The target is a CDI immunity protein domain-containing protein from Bacillaceae.

Target sequence: MQKIVELFHDIDCTLSPMISFYSALSDQKFLKVLHYFSEETGYGNEYYTCTFSGDLEPWEEGYVENGIEFLDGTGDTDKSVIVDYETFLTYLHKICHVYMEDHAHDKEKVMALLHKIKQNHSNED

Starting nanobody, numbered sequentially along the chain: QLQLVETGGGLVKPGGSLRLSCVVSGFPVRDYAIAWVRQAPGKELEWVSSIISFIGLTYYEDSVKGRFTISTDNAKNTLYLQMSSLKPEDTAVYYCAREKGSGRGGGPRFDHWGQGTQVTVSS

The two are predicted to dock like this:
Amino acid sequence: MQKIVELFHDIDCTLSPMISFYSALSDQKFLKVLHYFSEETGYGNEYYTCTFSGDLEPWEEGYVENGIEFLDGTGDTDKSVIVDYETFLTYLHKICHVYMEDHAHDKEKVMALLHKIKQNHSNED
Amino acid sequence: QLQLVETGGGLVKPGGSLRLSCVVSGFPVRDYAIAWVRQAPGKELEWVSSIISFIGLTYYEDSVKGRFTISTDNAKNTLYLQMSSLKPEDTAVYYCAREKGSGRGGGPRFDHWGQGTQVTVSS
């Protein structure tokens, strides 16, 4: 979803790894990644990753104790940010609306997955 | 605990059909990405097909598109692979597995596996 960078360029630059992750994500993969998020699991490749605390064991390299980590490995040095669940949901909600603008036929699937993601957080509170 | 058990393998002639079943316990098949993965003798594991029935999403490896159909019966908590137009190169042990995110290469990772069922396509 290439237009994500332009829509969010004014936010805190520390969030740029998260914005880059969504910007690089192909439209064909969005629903699958959203489904992974509904299972509290991440997605990644050699360039961009999203990691939940349950994705790794505490002794593994890259383990995230609290929050969700977005990593951008495209530059000379890796950049990352760890966001709390509230921040994750806030931006995910906005990203889902951007996706639905170009994929209106997926609206019911997106909303069902987003609802499940929100429930995971609510049940933990 | 989590358990996946494949059945339905066997010997079939080229052009034949076979339906594999994977009975799941410990989690609802509806809510997770579940896949068929196969391993031919002496070869690496090869992803075949995935389903996320909650959102009606199915994926197929190119060589099986149009010949294989993945489905679930959520009431029986069971995953199926309907195979038709079988070829000798489809000979493999077939596993069902639950997906858990993706690896660094962009392919799916799996956290739970069945024991596998043998499919042999031979004249």
């Amino acid at each position: 979803m290439q237009k994500i960078v332009e829509l969010f360029h004014d936010i805190d630059c520390t969030l740029s790894p998260m914005i880059s992750f969504y910007s690089a994500l192909s439209d064909q993969k969005f629903l699958k990644v959203l489904h992974y998020f509904s299972e509290e699991t991440g997605y990644g490749n050699e360039y961009y990753t999203c990691t939940f605390s349950g994705d790794l064991e505490p002794w593994e390299e890259g383990y995230v104790e609290n929050g969700i980590e977005f990593l951008d490995g495209t530059g000379d040095t890796d950049k990352s940010v760890i966001v709390d669940y509230e921040t994750f949901l806030t931006y995910l909600h906005k990203i889902c609306h951007v996706y639905m603008e170009d994929h209106a036929h997926d609206k019911e699937k997106v909303m069902a997955l987003l609802h499940k993601i929100k429930q995971n957080h609510s049940n933990e509170d | 605990q989590l358990q996946l058990v494949e059945t339905g393998g066997g010997l079939v002639k080229p052009g034949g059909s076979l339906r594999l079943s994977c009975v799941v316990s410990g989690f609802p098949v509806r809510d997770y990405a579940i896949a068929w993965v196969r391993q031919a003798p002496g070869k690496e594991l090869e992803w075949v097909s995935s389903i996320i029935s909650f959102i009606g999403l199915t994926y197929y490896e190119d060589s099986v598109k149009g010949r294989f159909t993945i489905s679930t019966d959520n009431a029986k908590n069971t995953l199926y692979l309907q195979m038709s137009s079988l070829k000798p190169e489809d000979t493999a042990v077939y596993y069902c597995a639950r997906e858990k995110g993706s690896g660094r290469g962009g392919g799916p990772r799996f956290d739970h596996w069945g024991q596998g069922t043998q499919v042999t396509v031979s004249s």

All structures and binding outcomes here are computed predictions, not measurements.

Problem: Should we worry that A33K, in the binder's CDR1, might harm binding?

Solution: Yes, binding is predicted to worsen. In the parent, the best design so far, A33 just grazes target H35. The variant cannot be placed reliably, so we can only infer that a long, charged lysine fits poorly here. A33 stays.

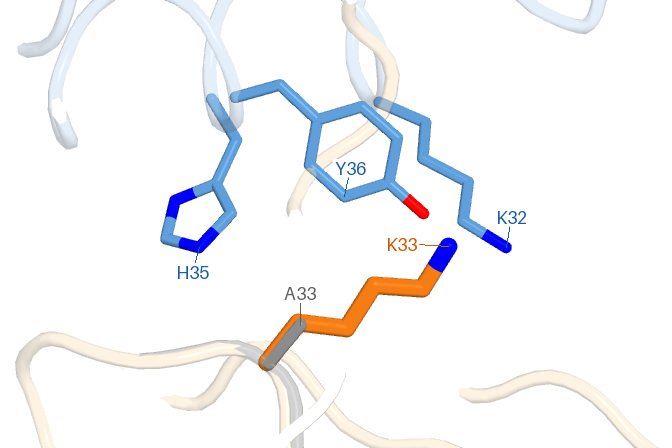
A33K laid onto the parent's pose near target K32, H35 and Y36, with the old side chain gray, the new one orange and target residues blue. Only one of the repeated predictions is pictured each time, with dashes for its possible hydrogen bonds; the text goes by what most predictions agree on, which may be fewer bonds.

Problem: What does G103Q, in CDR3, do to the strength of the complex?

Solution: Nothing notable is predicted. Binder G103 only brushes target G44 and N45, so it may have little to lose. The variant's pose is too uncertain to show what glutamine does, and the edit is set aside.

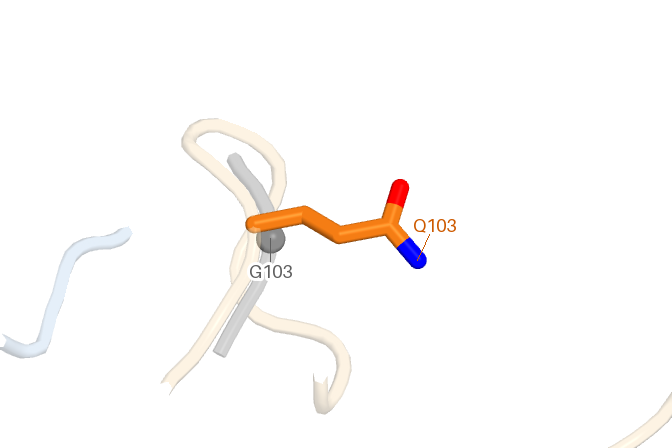
G103Q, with no target residue close enough to draw.

Problem: Is G103N, a shorter amide at the same position, expected to keep, gain or lose binding?

Solution: It is expected to keep it, though again without a trustworthy pose. Neither amide offers a computed advantage over glycine, so the parent is unchanged.

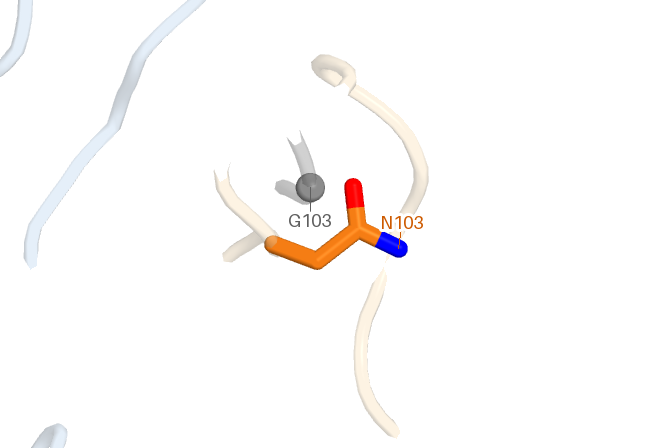
G103N, with no target residue near enough to appear.

Problem: Is there reason to fear that G56D, in CDR2, hurts binding?

Solution: No, it is predicted to enhance it. Aspartate, like the glycine before it, makes only glancing contact with target K109, but a negative charge near that lysine may help. Elsewhere, binder L57 gains packing against target K32, and binder Y59 gains a hydrogen bond to the backbone of target Q28. G56D is carried forward.

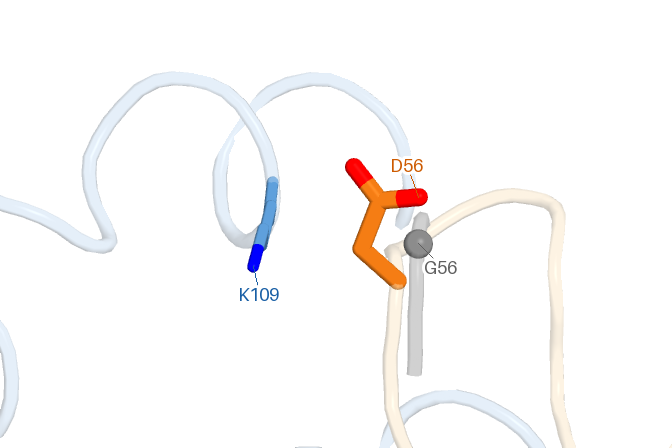
G56D beside target K109.

Problem: How does L57E, the next position along CDR2, affect the strength of the complex?

Solution: It strengthens it in the prediction. Leucine rests against target L31 and K32. Glutamate keeps the L31 contact and forms a salt bridge with target K109, although it also approaches the like charge of target D106. Binder I55 loses packing on target L31, and binder Y59 loses its bond to target Q28. The charge pairing plausibly outweighs these costs, and L57E joins the parent.

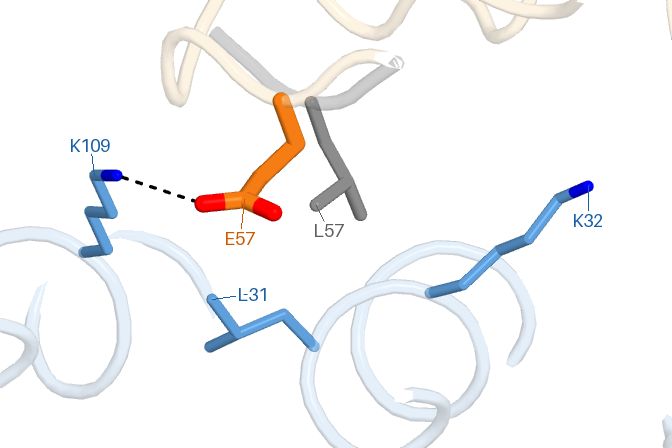
L57E with target L31, K32 and K109.

Problem: Would E99S, in CDR3, keep, gain or lose binding?

Solution: It is predicted to lose a great deal. Binder E99 makes a salt bridge with target K32 and a hydrogen bond to target Y36. No dependable pose emerges for the variant, but serine is uncharged and probably too short to reach either partner. E99 stays.

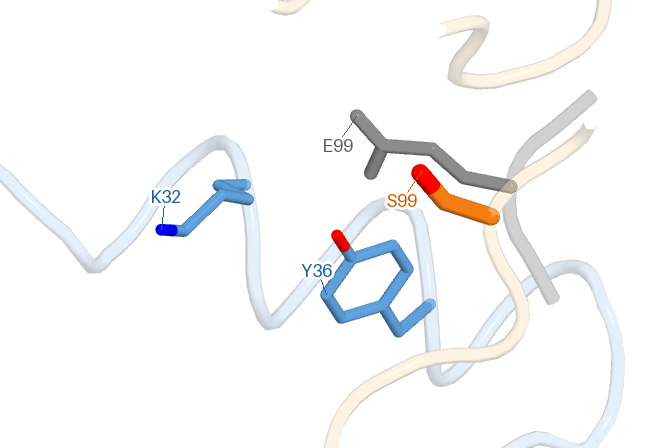
E99S with target K32 and Y36.

Problem: Should we be concerned about S102P, further along CDR3?

Solution: Yes, modelled binding falls sharply. Binder S102 lies against target Y43 and hydrogen bonds to the backbone of target G42 and G44, using its own backbone for G42. Proline touches target Y36 and Y43 but makes neither bond. Binder K100 also loses contact with target T41, while binder I55 regains target L31. Proline has neither a backbone NH nor a hydroxyl, and extra packing apparently cannot replace them. The edit is dropped.

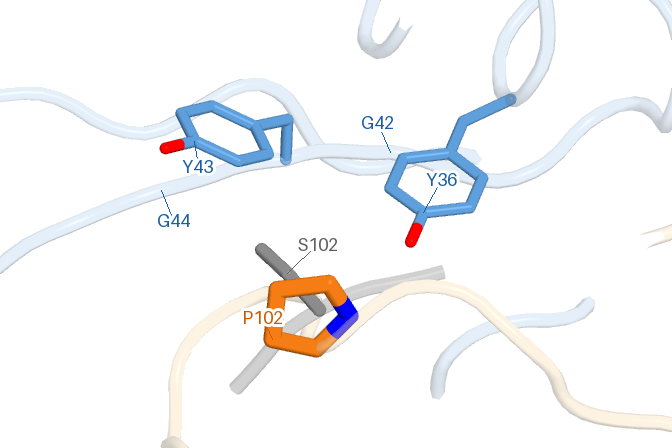
S102P with target Y36, G42, Y43 and G44.

Problem: What does E99Y do to the strength of the complex?

Solution: It is predicted to weaken it greatly, and the variant has no reliable pose. Tyrosine offers length and a hydroxyl, yet like serine it fails to replace the glutamate facing target K32 and Y36. Together the two variants suggest that glutamate's shape and carboxylate suit this spot. The parent stands.

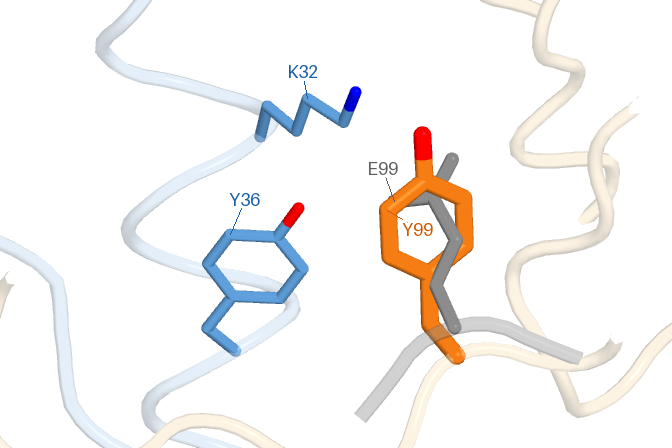
E99Y laid onto the parent's pose, with target K32 and Y36.

Problem: Is G101D, also in CDR3, likely to keep, gain or lose binding?

Solution: A large loss is expected. Binder G101 only skims target Y36, T41 and G42, and the variant's placement is uncertain, so the contacts do not explain the drop. Glycine may allow a close approach or a loop shape that aspartate cannot. G101 stays.

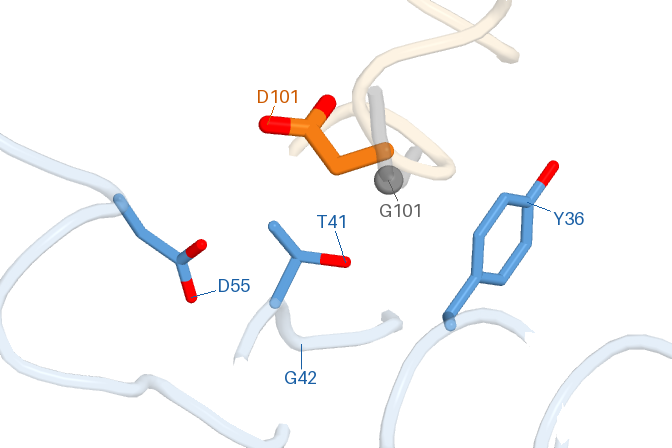
G101D with target Y36, T41, G42 and D55.

Problem: Need we worry that F54Y, in CDR2, might spoil binding?

Solution: No, predicted binding improves. Phenylalanine sits against target A112 and L113. Tyrosine gives up A112, keeps L113, and both packs against and hydrogen bonds to target H35. The added hydroxyl seems to suit a spot where a polar histidine borders a hydrophobic surface. F54Y is carried forward.

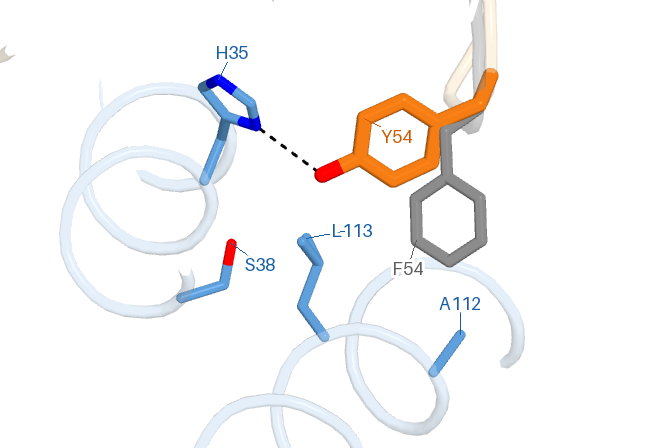
F54Y with target H35, S38, A112 and L113.

Problem: What effect does the neighbouring edit I55L have on the complex?

Solution: It is computed to strengthen it. Leucine preserves isoleucine's packing on target K109 and L113 and its backbone hydrogen bond to K109, and also reaches target L31. The salt bridge to target K109 passes from binder E57 to binder D56, and E57 no longer sits near target D106. Moving the side chain's branch outward may improve the hydrophobic fit, though the rearranged charges could contribute too. Binder E99 loses its salt bridge with target K32, which suggests that this bridge alone does not explain the value of E99. I55L joins the parent.

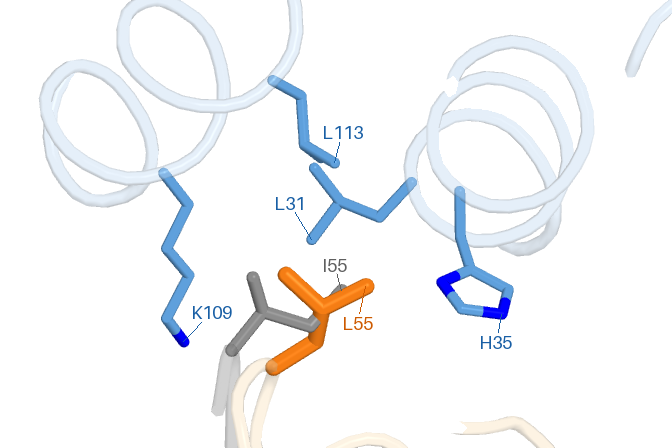
I55L with target L31, H35, K109 and L113.

Problem: Should we expect S102T, in CDR3, to keep, gain or lose binding?

Solution: We should expect a loss. In the current parent, S102 pairs backbone to backbone with target G42 and G44 and makes a further hydrogen bond to the G44 backbone. Threonine adds contact with target Y43 and retains two of those bonds, but loses the backbone pairing with G44. As with proline, hydrogen bonding to this loop appears to matter more than packing. S102 stays.

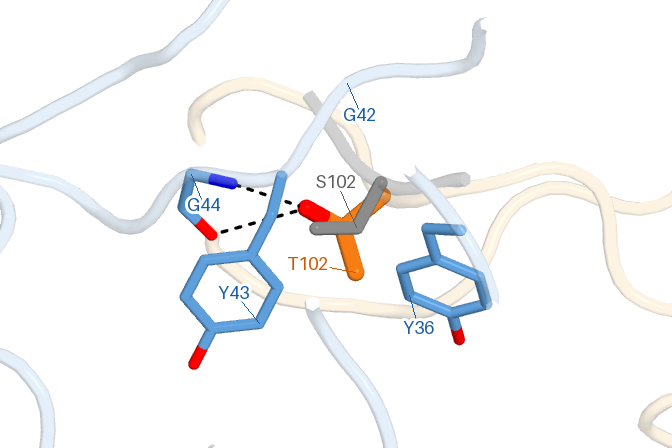
S102T with target Y36, G42, Y43 and G44.

Problem: Is Y32A, in CDR1, a cause for worry?

Solution: No, it seems to leave predicted binding alone. Binder Y32 leans on target E39, whereas alanine merely grazes target H35. The ring's contact evidently contributes little, but removing it brings no gain, so the parent keeps Y32.

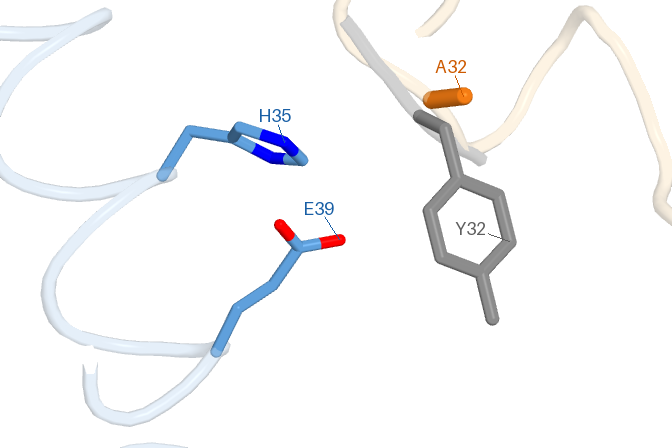
Y32A with target H35 and E39.

Problem: What does L55R, in CDR2, do to the strength of the complex?

Solution: It weakens it severely in the prediction. Binder L55 nestles among target L31, K109 and L113. The variant has no credible pose, but a long, positive arginine is presumably a poor match for two leucines and a lysine. L55 stays.

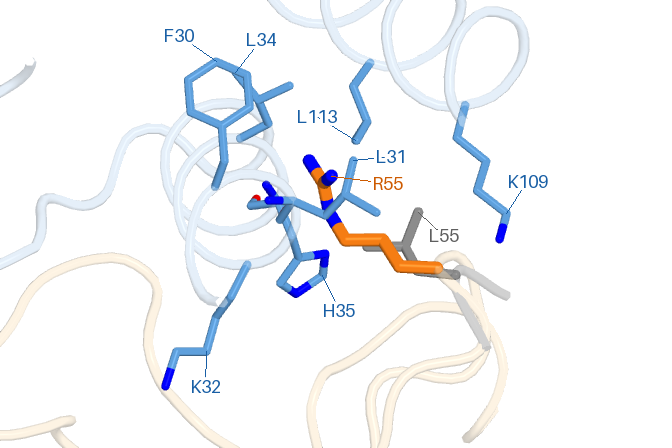
L55R laid onto the parent's pose, with target residues including L31, H35, K109 and L113.

Problem: Is the Y32H variant expected to keep, gain or lose binding?

Solution: It is expected to keep it. Histidine trades tyrosine's packing on target E39 for a hydrogen bond to the same residue. A new hydrogen bond need not pay, since polar groups give up bonds to water to form it. The edit is not adopted.

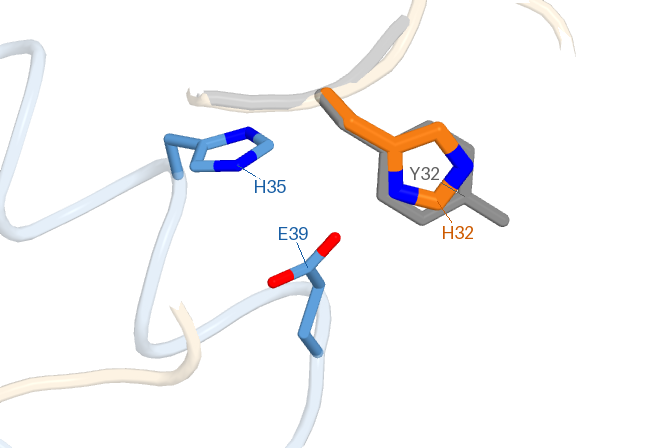
Y32H with target H35 and E39.

Problem: Should we fear that A33V, in CDR1, damages binding?

Solution: Yes, binding is predicted to worsen. In this parent, the backbone of A33 hydrogen bonds to target H35. Valine instead presses against target H35 and Y36. Binder E99 regains its salt bridge with target K32, but binder I52 loses packing on target H35, binder K100 loses target T41, and binder S102 loses its backbone bond with target G42. Extra bulk may nudge the surrounding loops out of place, which would also fit A33K. A33 stays.

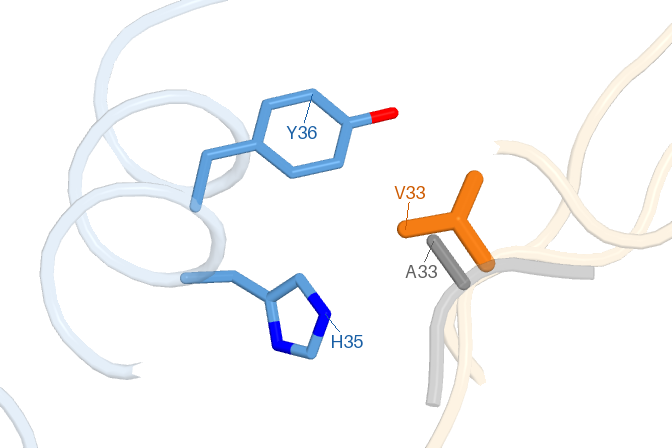
A33V with target H35 and Y36.

The best design overall is G56D+L57E+F54Y+I55L. It is predicted to bind far better than the starting nanobody, and its interface is modelled with confidence.

Final sequence: QLQLVETGGGLVKPGGSLRLSCVVSGFPVRDYAIAWVRQAPGKELEWVSSIISYLDETYYEDSVKGRFTISTDNAKNTLYLQMSSLKPEDTAVYYCAREKGSGRGGGPRFDHWGQGTQVTVSS

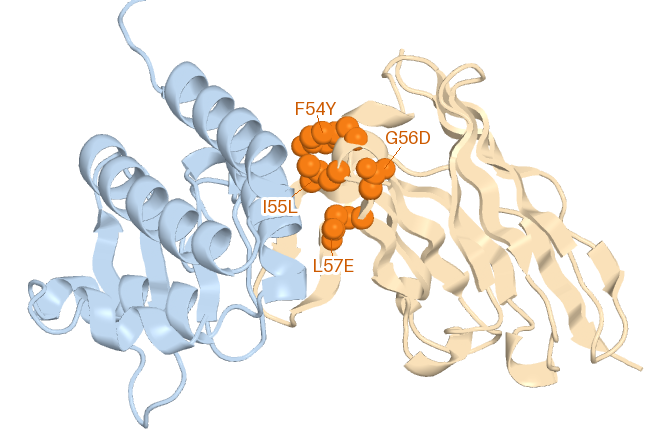
The whole final complex, with the target pale blue, the binder pale orange and the side chains of G56D+L57E+F54Y+I55L as orange spheres.

The predictions favor a binder whose CDR2 matches the target's helical surface around L31, H35, K109 and L113. That means an aromatic ring able to hydrogen bond at binder position 54, leucine at 55, and acidic side chains at 56 and 57, near target K109. Binder I52 and Y59 add packing on target K32, though neither is tested by an edit.

In CDR3, the predictions favor glutamate at 99 facing target Y36, glycine at 101, and serine at 102 bonding to the backbone of target G42 and G44. The final model also places binder K100 against target T41, binder R104 against target T49, and binder R109 in a salt bridge with target D55, all likewise untested. Binder positions 32 and 103 tolerate the edits tried without benefiting from them.

The predictions argue against side chains larger than alanine at binder position 33, arginine at 55, serine or tyrosine at 99, aspartate at 101, and edits at 102 that trade hydrogen bonds for packing.